Student: How does a binder grip a surface crowded with acidic side chains, with only scattered hydrophobic ones among them? That is the problem at this site on a bacterial YbhB/YbcL family Raf kinase inhibitor-like protein.

The target: MQLLSPAFDYGKPIPKKYTCQGINISPPLIFKDVPAEAKSLALIVEDPDVPKNLREDGLWIHWVVYNLSPAITELVEGASIFAVQGLNTSGKGCYEGPCPPDRQHRYFFYCYALDTILPSEENVTRDQLLEVMEGHTIDNAELMGTYEKD

The starting nanobody: QVQLVESGGGLVQAGGSLRLSCAASGFFHHAQGIAWFRRAPGKEREFVAAISWKKGSTYYTDSVKGRFTISRDHAKNTVSLQMNSLRPEDTAVYYCARSFIFRNYYDESRYQYWGQGTRVTVSA

Predicted structure:
Amino acid sequence: MQLLSPAFDYGKPIPKKYTCQGINISPPLIFKDVPAEAKSLALIVEDPDVPKNLREDGLWIHWVVYNLSPAITELVEGASIFAVQGLNTSGKGCYEGPCPPDRQHRYFFYCYALDTILPSEENVTRDQLLEVMEGHTIDNAELMGTYEKD
Amino acid sequence: QVQLVESGGGLVQAGGSLRLSCAASGFFHHAQGIAWFRRAPGKEREFVAAISWKKGSTYYTDSVKGRFTISRDHAKNTVSLQMNSLRPEDTAVYYCARSFIFRNYYDESRYQYWGQGTRVTVSA
């Protein structure tokens, strides 16, 4: 399985359009080679480069999505999400773009192919999603982009 | 980059104990499976123990059940293997391995990341 973006290559800067310094919409994503036995997909976007004096775990969660159709081939930029959206670190059920306070940060886009459909719950956190996915993940993919504020 | 570093190997007499540690950096927050494998002299590498990162479910090869305990520490981002009642047949290089998927945990082909190994020698 592969996760790609037409807006940036692995390890390259995320365009300002998808960040707090732009219109702050989700970037376009492409899903390739999803296993035929997959029943759903999950997507987690996170920044592990947060200074620990600002957050103890060093993490900022930018997007939590699960129960995506396994037949999906793309999400267009700013896509309407026909799946369950969990809470980002701001406590909202949506994408939140990069806004690093100090230096260049890395933004990881993780996709998971699951052998089941998960219960649709409100206010699911990244950690709760990772826990319920454990044992159900049959494939995964990673995309990484960077950002530094002007 | 993920780096796995094993420590705690050494020489011990039969019946003794050692504690192996595996320290990791990077994206372990998404790794679902962590395991120890070992390679005895002249043998193929074999599964020893595995633990799931979030749920903490543990699995052991039959020859080590009741003697070895695998554990994880989320705060330190480490995995440990407590080895008690050591026998000469436990002599091996022990490898820490990590996978994003916790399925078929005994199969070394499921693990993408490997440490360099730490040597354990159990004398009669």
């Amino acid at each position: 399985m592969q996760l790609l973006s037409p807006a940036f290559d692995y390890g390259k800067p995320i365009p300002k359009k998808y960040t707090c310094q732009g219109i702050n919409i989700s970037p376009p994503l492409i899903f390739k080679d999803v296993p035929a036995e997959a029943k759903s997909l999950a997507l987690i976007v996170e920044d592990p480069d947060v200074p620990k004096n600002l957050r103890e775990d060093g993490l900022w969660i930018h997007w939590v999505v699960y129960n995506l159709s396994p037949a999906i081939t793309e999400l267009v930029e700013g896509a309407s999400i026909f799946a369950v959206q969990g809470l980002n670190t701001s406590g909202k059920g949506c994408y939140e773009g990069p806004c690093p306070p100090d230096r260049q940060h890395r933004y990881f886009f993780y996709c998971y192919a699951l052998d089941t459909i998960l219960p649709s719950e409100e206010n699911v956190t990244r950690d709760q999603l990772l826990e319920v996915m454990e044992g159900h993940t049959i494939d995964n993919a990673e995309l990484m982009g960077t950002y530094e504020k002007d | 980059q993920v780096q796995l570093v094993e420590s705690g190997g050494g020489l011990v007499q039969a019946g003794g104990s050692l504690r192996l540690s595996c320290a990791a950096s990077g994206f372990f927050h998404h790794a679902q499976g962590i395991a120890w494998f070992r390679r005895a002299p002249g043998k193929e590498r074999e599964f020893v123990a595995a633990i799931s990162w979030k749920k903490g479910s543990t699995y052991y090869t039959d020859s080590v059940k009741g003697r070895f305990t695998i554990s994880r520490d989320h705060a330190k981002n480490t995995v440990s293997l407590q080895m008690n009642s050591l026998r000469p047949e436990d002599t091996a290089v022990y490898y820490c391995a990590r996978s994003f998927i916790f399925r078929n945990y005994y199969d070394e082909s499921r693990y993408q990341y490997w440490g360099q190994g730490t040597r354990v020698t159990v004398s009669a």

Tutor: Polar groups give up water when buried, so they need well-placed partners in exchange. Every structure and binding effect here is computed, not measured. Numbering runs sequentially along each chain, without an antibody scheme, and each step mutates the running best.

Student: The first step is p.Phe100Leu in CDR3, where the binder's phenylalanine rests against target Asn140. Is that a predicted gain or loss for binding?

Tutor: Seemingly a loss, so the starting design stays. The variant has no reliable modelled pose, but leucine may fill the space less well than a flat ring.

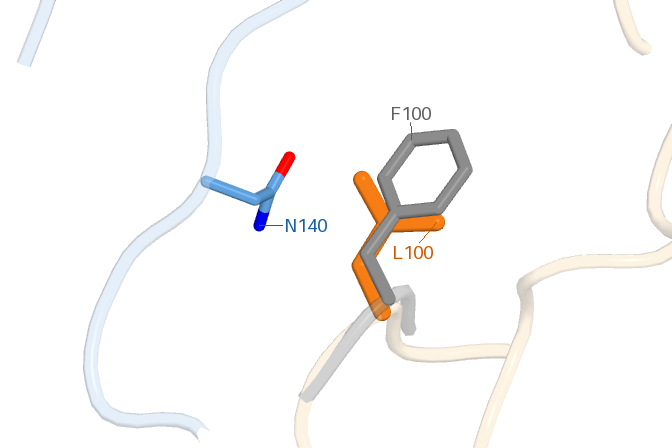
The mutation p.Phe100Leu, with the old side chain gray, the new one orange and target Asn140 blue. Dashes in these pictures mark polar contacts in a single prediction; some don't hold up in repeat predictions, and the text doesn't count them.

Student: Binder Arg103, also in CDR3, forms a salt bridge with target Asp115, hydrogen-bonds to the Gly135 backbone and touches Ile138. Does p.Arg103Thr hurt or help?

Tutor: It hurts predicted binding badly, and arginine stays. No trustworthy pose emerges. Threonine is short and neutral, so it presumably cannot span those partners.

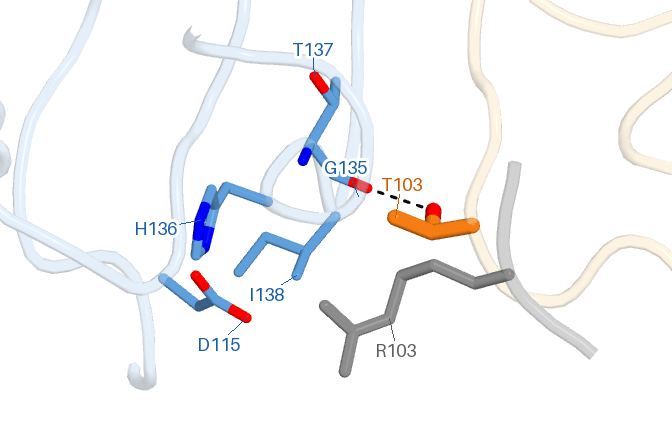
The mutation p.Arg103Thr beside target Asp115, Gly135 and Ile138.

Student: In CDR1, p.His29Asp replaces a histidine that contacts target Leu59. Is the variant expected to bind more tightly or more loosely?

Tutor: More tightly in the prediction, and it becomes the running best. Asp29 trades that contact for a salt bridge with target Arg126, and binder His30 gains a hydrogen bond to the same arginine. These probably outweigh repulsion from target Asp127 nearby.

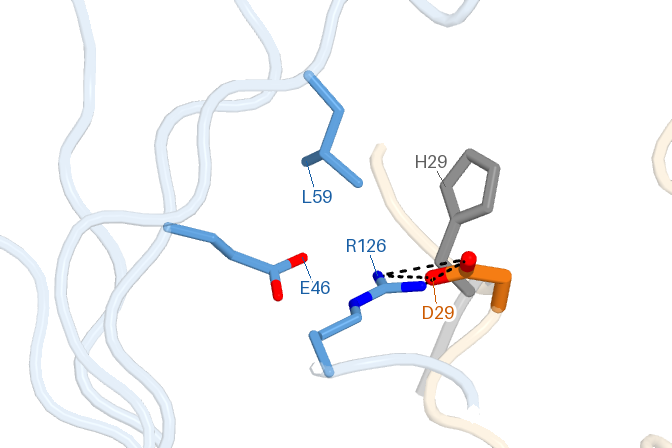
The mutation p.His29Asp with target Glu46, Leu59 and Arg126.

Student: Binder Lys55 in CDR2 lies against target Glu134, hydrogen-bonding to it through its own backbone and reaching the glutamate's backbone too. Would p.Lys55Ser compromise the hold?

Tutor: Yes, the predicted hold is far weaker, so lysine stays. The variant cannot be placed confidently. Serine may lack the reach and charge that suit this acidic patch.

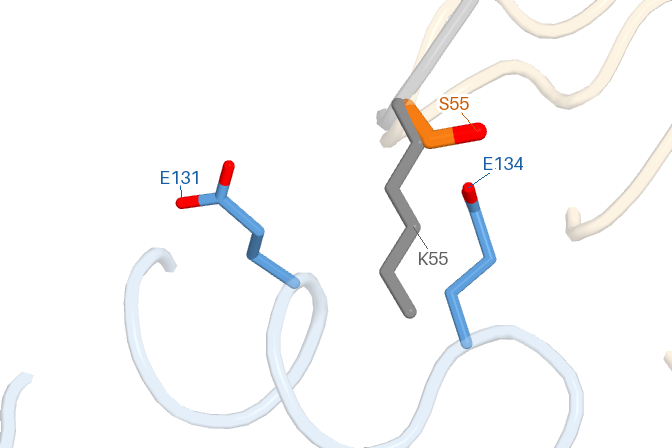
The mutation p.Lys55Ser, laid onto the earlier pose, near target Glu131 and Glu134.

Student: Binder Arg110 in CDR3 makes no lasting target contact. Is p.Arg110Lys a gain or a loss?

Tutor: Seemingly a wash for predicted binding, and the running best is unchanged. Lysine finds no steady partner either, and it preserves the charge, which may be why little changes.

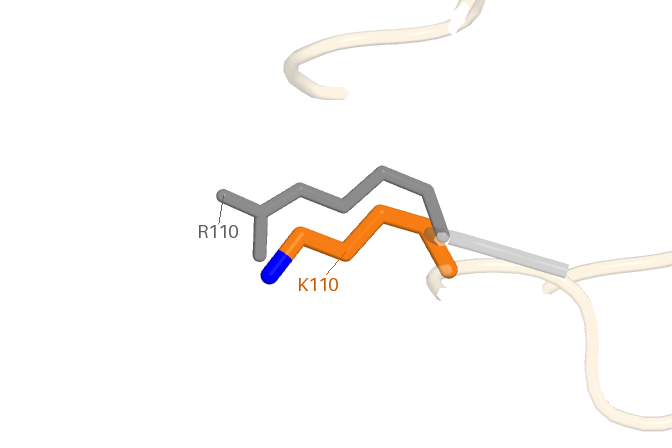
The mutation p.Arg110Lys, with no target residue close enough to draw.

Student: Now p.Ile34Ala in CDR1 comes together with p.Arg110Lys. Neither original residue steadily touches the target. Does the pair hurt or help?

Tutor: It helps, by the prediction, and both mutations are carried forward. Neither new residue engages the target, and binder Phe100 loses contact with target Tyr110 and Asn140, so the contacts do not explain the gain. Since p.Arg110Lys alone is neutral, Ala34 probably matters, perhaps by changing how the loops settle.

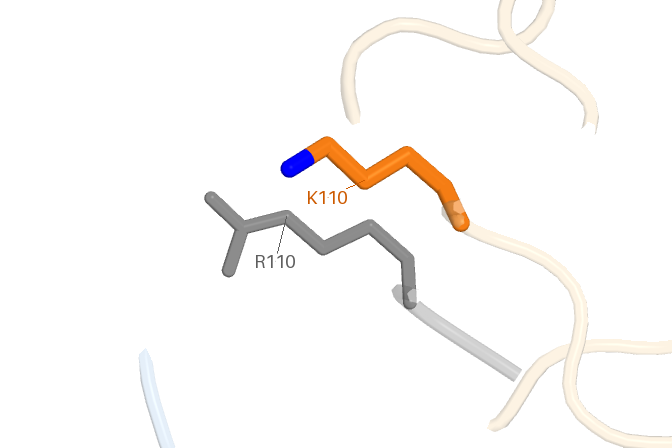
The mutation p.Arg110Lys from this pair, with no target residue within drawing range.

Student: With p.Arg103His, a ring replaces the arginine that meets target Asp115, Gly135 and Ile138. Tighter or looser than the running best?

Tutor: Far looser, as computed, so it is dropped. There is no dependable pose. Histidine is shorter and mostly uncharged at neutral pH, so it probably cannot maintain the salt bridge.

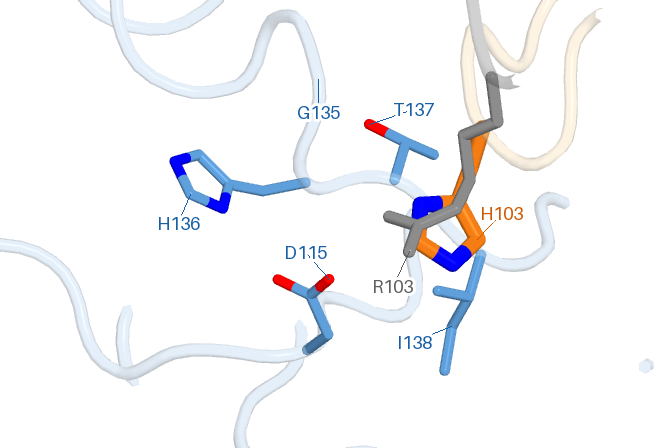
The mutation p.Arg103His near target Asp115, Gly135 and Ile138.

Student: Binder Gln32 in CDR1 leans on target Glu134 and hydrogen-bonds to Thr137. Would p.Gln32Lys compromise the hold?

Tutor: Yes, severely in the prediction, and glutamine stays. The new contacts are uncertain, but a nearby acid is apparently not enough to favor lysine. Glutamine's amide both donates and accepts hydrogen bonds, whereas lysine's charged tip only donates and is costly to bury.

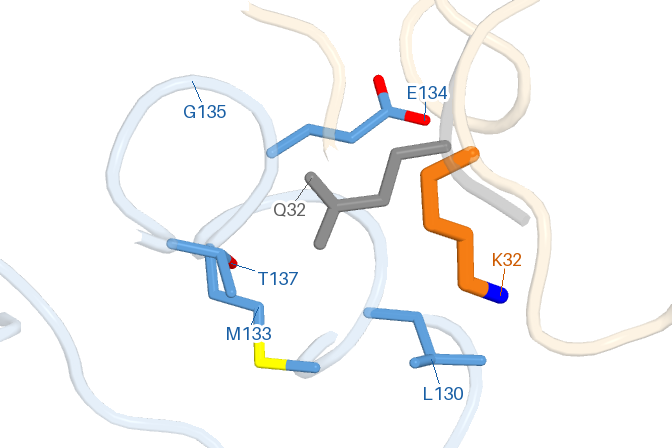
The mutation p.Gln32Lys, overlaid on the earlier pose, with target Met133, Glu134 and Thr137.

Student: Next come p.Lys55Gly and p.Arg103Lys together. Binder Lys55 now touches target Glu131 as well as Glu134, while Arg103 still meets target Asp115, Gly135 and Ile138. Gain or loss?

Tutor: A large predicted loss, and neither is kept. No clear pose results. Glycine removes a side chain, while lysine keeps arginine's charge without its flat, multiply hydrogen-bonding tip. Either or both could be responsible.

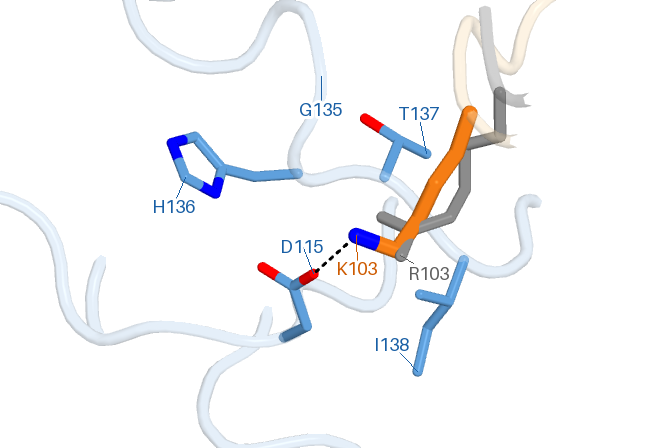
The mutation p.Arg103Lys from this pair, with target Asp115, Gly135 and Ile138.

Student: Binder Ile101 in CDR3 lies along target Thr137, Ile138 and Asp139. Does p.Ile101Val hurt or help?

Tutor: Neither, by the prediction, so isoleucine remains. Valine, one carbon smaller, touches only Thr137, suggesting that the other contacts add little.

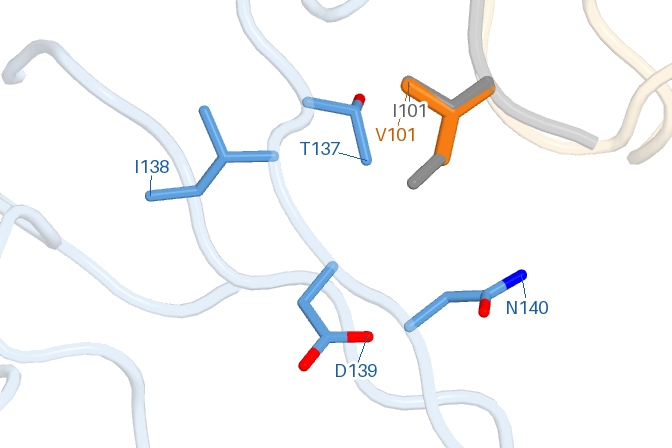
The mutation p.Ile101Val alongside target Thr137, Ile138, Asp139 and Asn140.

Student: What about p.Lys55His, at the lysine lying against target Glu131 and Glu134? Tighter or looser?

Tutor: Predicted binding is much looser, and the running best stands. The placement is unresolved. Like serine, histidine probably fails to supply a positive charge on a long, flexible arm.

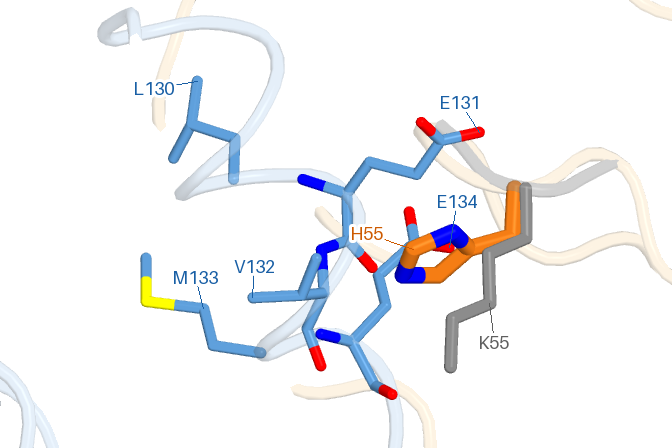
The mutation p.Lys55His, laid onto the earlier pose, beside target Leu130 through Glu134.

Student: Binder Phe28 in CDR1 has no steady partner on the target. Would p.Phe28Thr compromise the hold?

Tutor: Unlikely; the hold is predicted to tighten greatly, and this becomes the running best. Thr28 has no steady partner either, so the contacts offer no explanation. A smaller, polar residue might let the loop present binder Asp29 and His30 more easily.

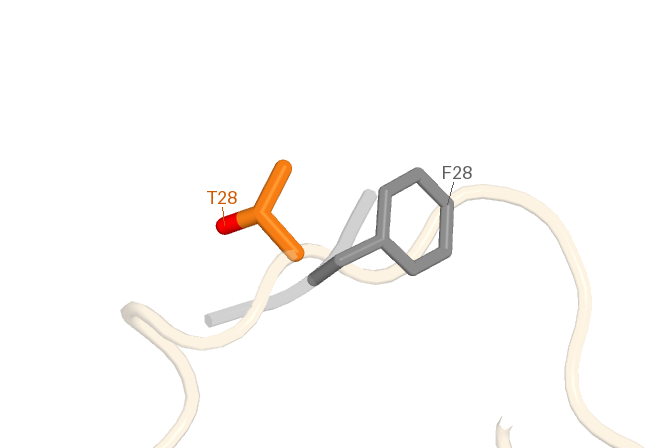
The mutation p.Phe28Thr, with no target residue near enough to show.

Student: With Thr28 in place, p.Lys55His comes up again, and the lysine still contacts target Glu131 and Glu134. Is it a gain or a loss here?

Tutor: Again a large computed loss, so lysine stays. The pose remains uncertain, and the change in CDR1 apparently cannot make up for what CDR2 gives away.

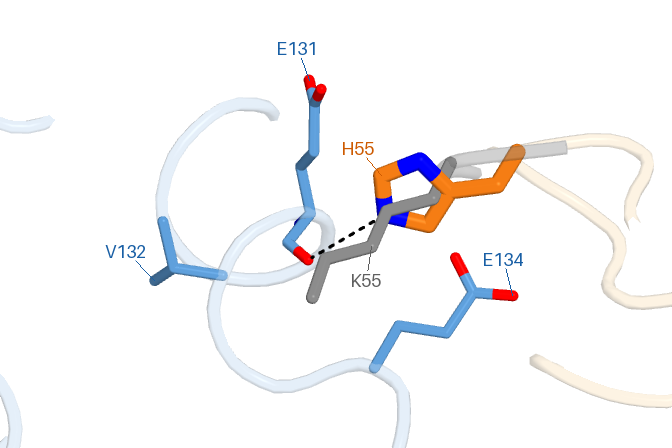
The mutation p.Lys55His with target Glu131, Val132 and Glu134.

Student: Does p.Gln32Arg hurt or help, given the glutamine's contacts with target Glu134 and Thr137?

Tutor: It is predicted to hurt greatly and is set aside. No convincing arrangement emerges. As with lysine, a long cation may fit poorly where a neutral amide bonds to Thr137.

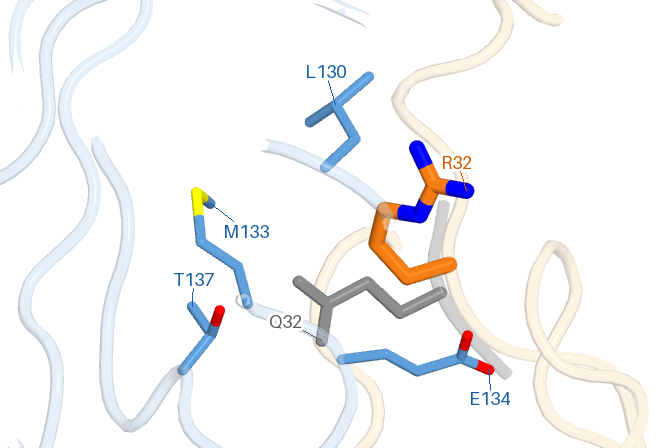
The mutation p.Gln32Arg near target Leu130, Met133, Glu134 and Thr137.

Student: Now p.Gln32Tyr joins p.Ile101Glu. The glutamine meets target Glu134 and Thr137, and the isoleucine meets Thr137 through Asp139. Tighter or looser?

Tutor: Far looser in the prediction, so neither is carried forward. Without a reliable pose, I can only infer that tyrosine is too bulky or that glutamate is repelled by target Asp139. This step cannot separate the two.

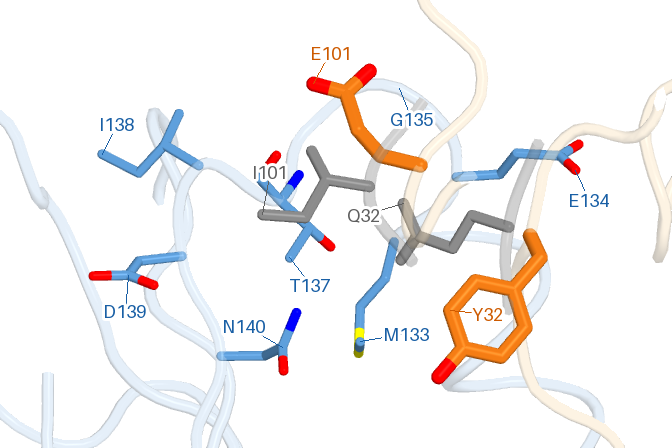
The mutations p.Gln32Tyr and p.Ile101Glu with target Glu134, Thr137, Ile138 and Asp139.

Student: Would p.Lys55Asn, again beside target Glu131 and Glu134, compromise the hold?

Tutor: Yes, the expected hold is far weaker, and lysine remains. The contacts cannot be assigned with confidence. Asparagine can hydrogen-bond but is short and neutral, so polarity alone seems insufficient.

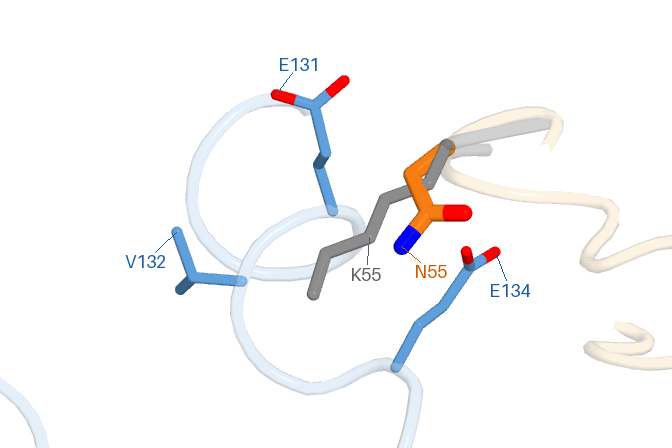
The mutation p.Lys55Asn, overlaid on the earlier pose, near target Glu131, Val132 and Glu134.

Student: Next, p.His30Ser accompanies p.Gln32Tyr. The histidine nestles against target Ile44, Glu46, Tyr110 and Leu130, and hydrogen-bonds to Glu46, Tyr112 and Arg126. The glutamine still meets target Glu134 and Thr137. Gain or loss?

Tutor: A large loss in predicted binding, and both are dropped. The variant has no well-defined pose. Both sets of hydrogen bonds may be disturbed, so this step alone blames neither mutation.

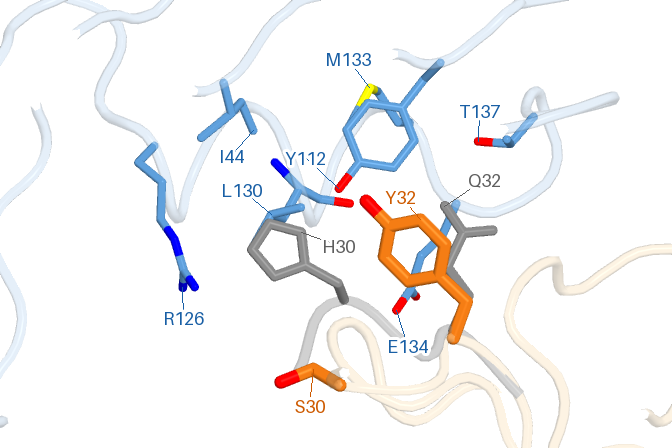
The mutations p.His30Ser and p.Gln32Tyr, laid onto the earlier pose, with target Ile44, Tyr112, Arg126, Glu134 and Thr137.

Student: Does p.His30Ser alone hurt or help, with the histidine in that same network around target Glu46, Tyr112 and Arg126?

Tutor: It hurts predicted binding badly, so histidine stays. Again the placement is uncertain. Serine is probably too small to fill the niche or link its polar groups, and this mutation could by itself account for the preceding loss.

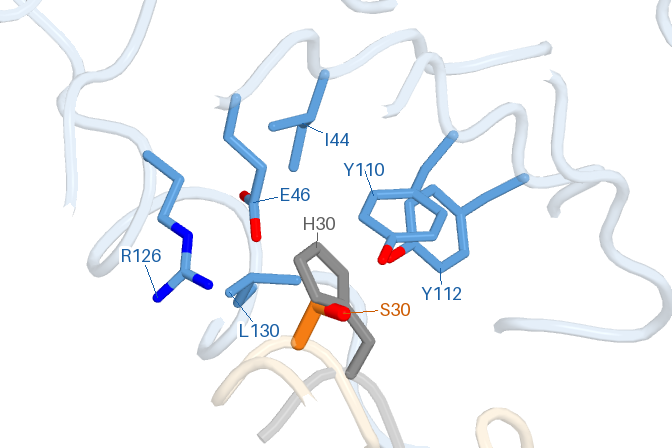
The mutation p.His30Ser among target Ile44, Glu46, Tyr110, Tyr112, Arg126 and Leu130.

Student: Which design ranks best overall?

Tutor: The one carrying p.Phe28Thr, p.His29Asp, p.Ile34Ala and p.Arg110Lys. It is predicted to bind far better than the start, with a confidently modelled interface.

Its sequence: QVQLVESGGGLVQAGGSLRLSCAASGFTDHAQGAAWFRRAPGKEREFVAAISWKKGSTYYTDSVKGRFTISRDHAKNTVSLQMNSLRPEDTAVYYCARSFIFRNYYDESKYQYWGQGTRVTVSA

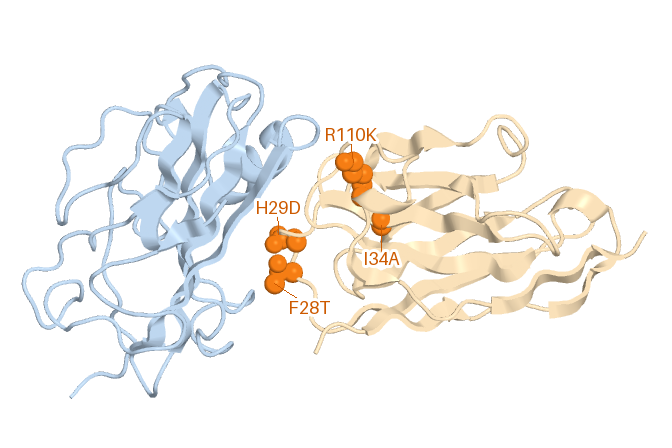
The whole final complex, with the target pale blue, the binder pale orange and side chains that differ from the start as orange spheres.

Student: What does this target want from a binder?

Tutor: The predictions favor side chains matched to their immediate partners. In CDR1, that means Asp29 facing target Arg126, the His30 ring in the niche around target Glu46 and Tyr112, and the neutral Gln32 amide at target Thr137. In CDR2, Ser52 through Lys55 gather around target Glu134, with Lys54 pairing with target Asp127. Of that stretch, only position 55 is varied, and it favors the long, positive lysine. In CDR3, the predictions favor Arg103 reaching target Asp115, with either isoleucine or valine at 101.

Away from the direct contacts, they favor threonine at binder position 28 and probably alanine at 34, while 110 accepts arginine or lysine. They disfavor serine at 30, long cations at 32, shorter neutral residues at 55 or 103 and, in the starting design at least, leucine at 100. Even on this acidic surface, they favor positive charge only where it fits.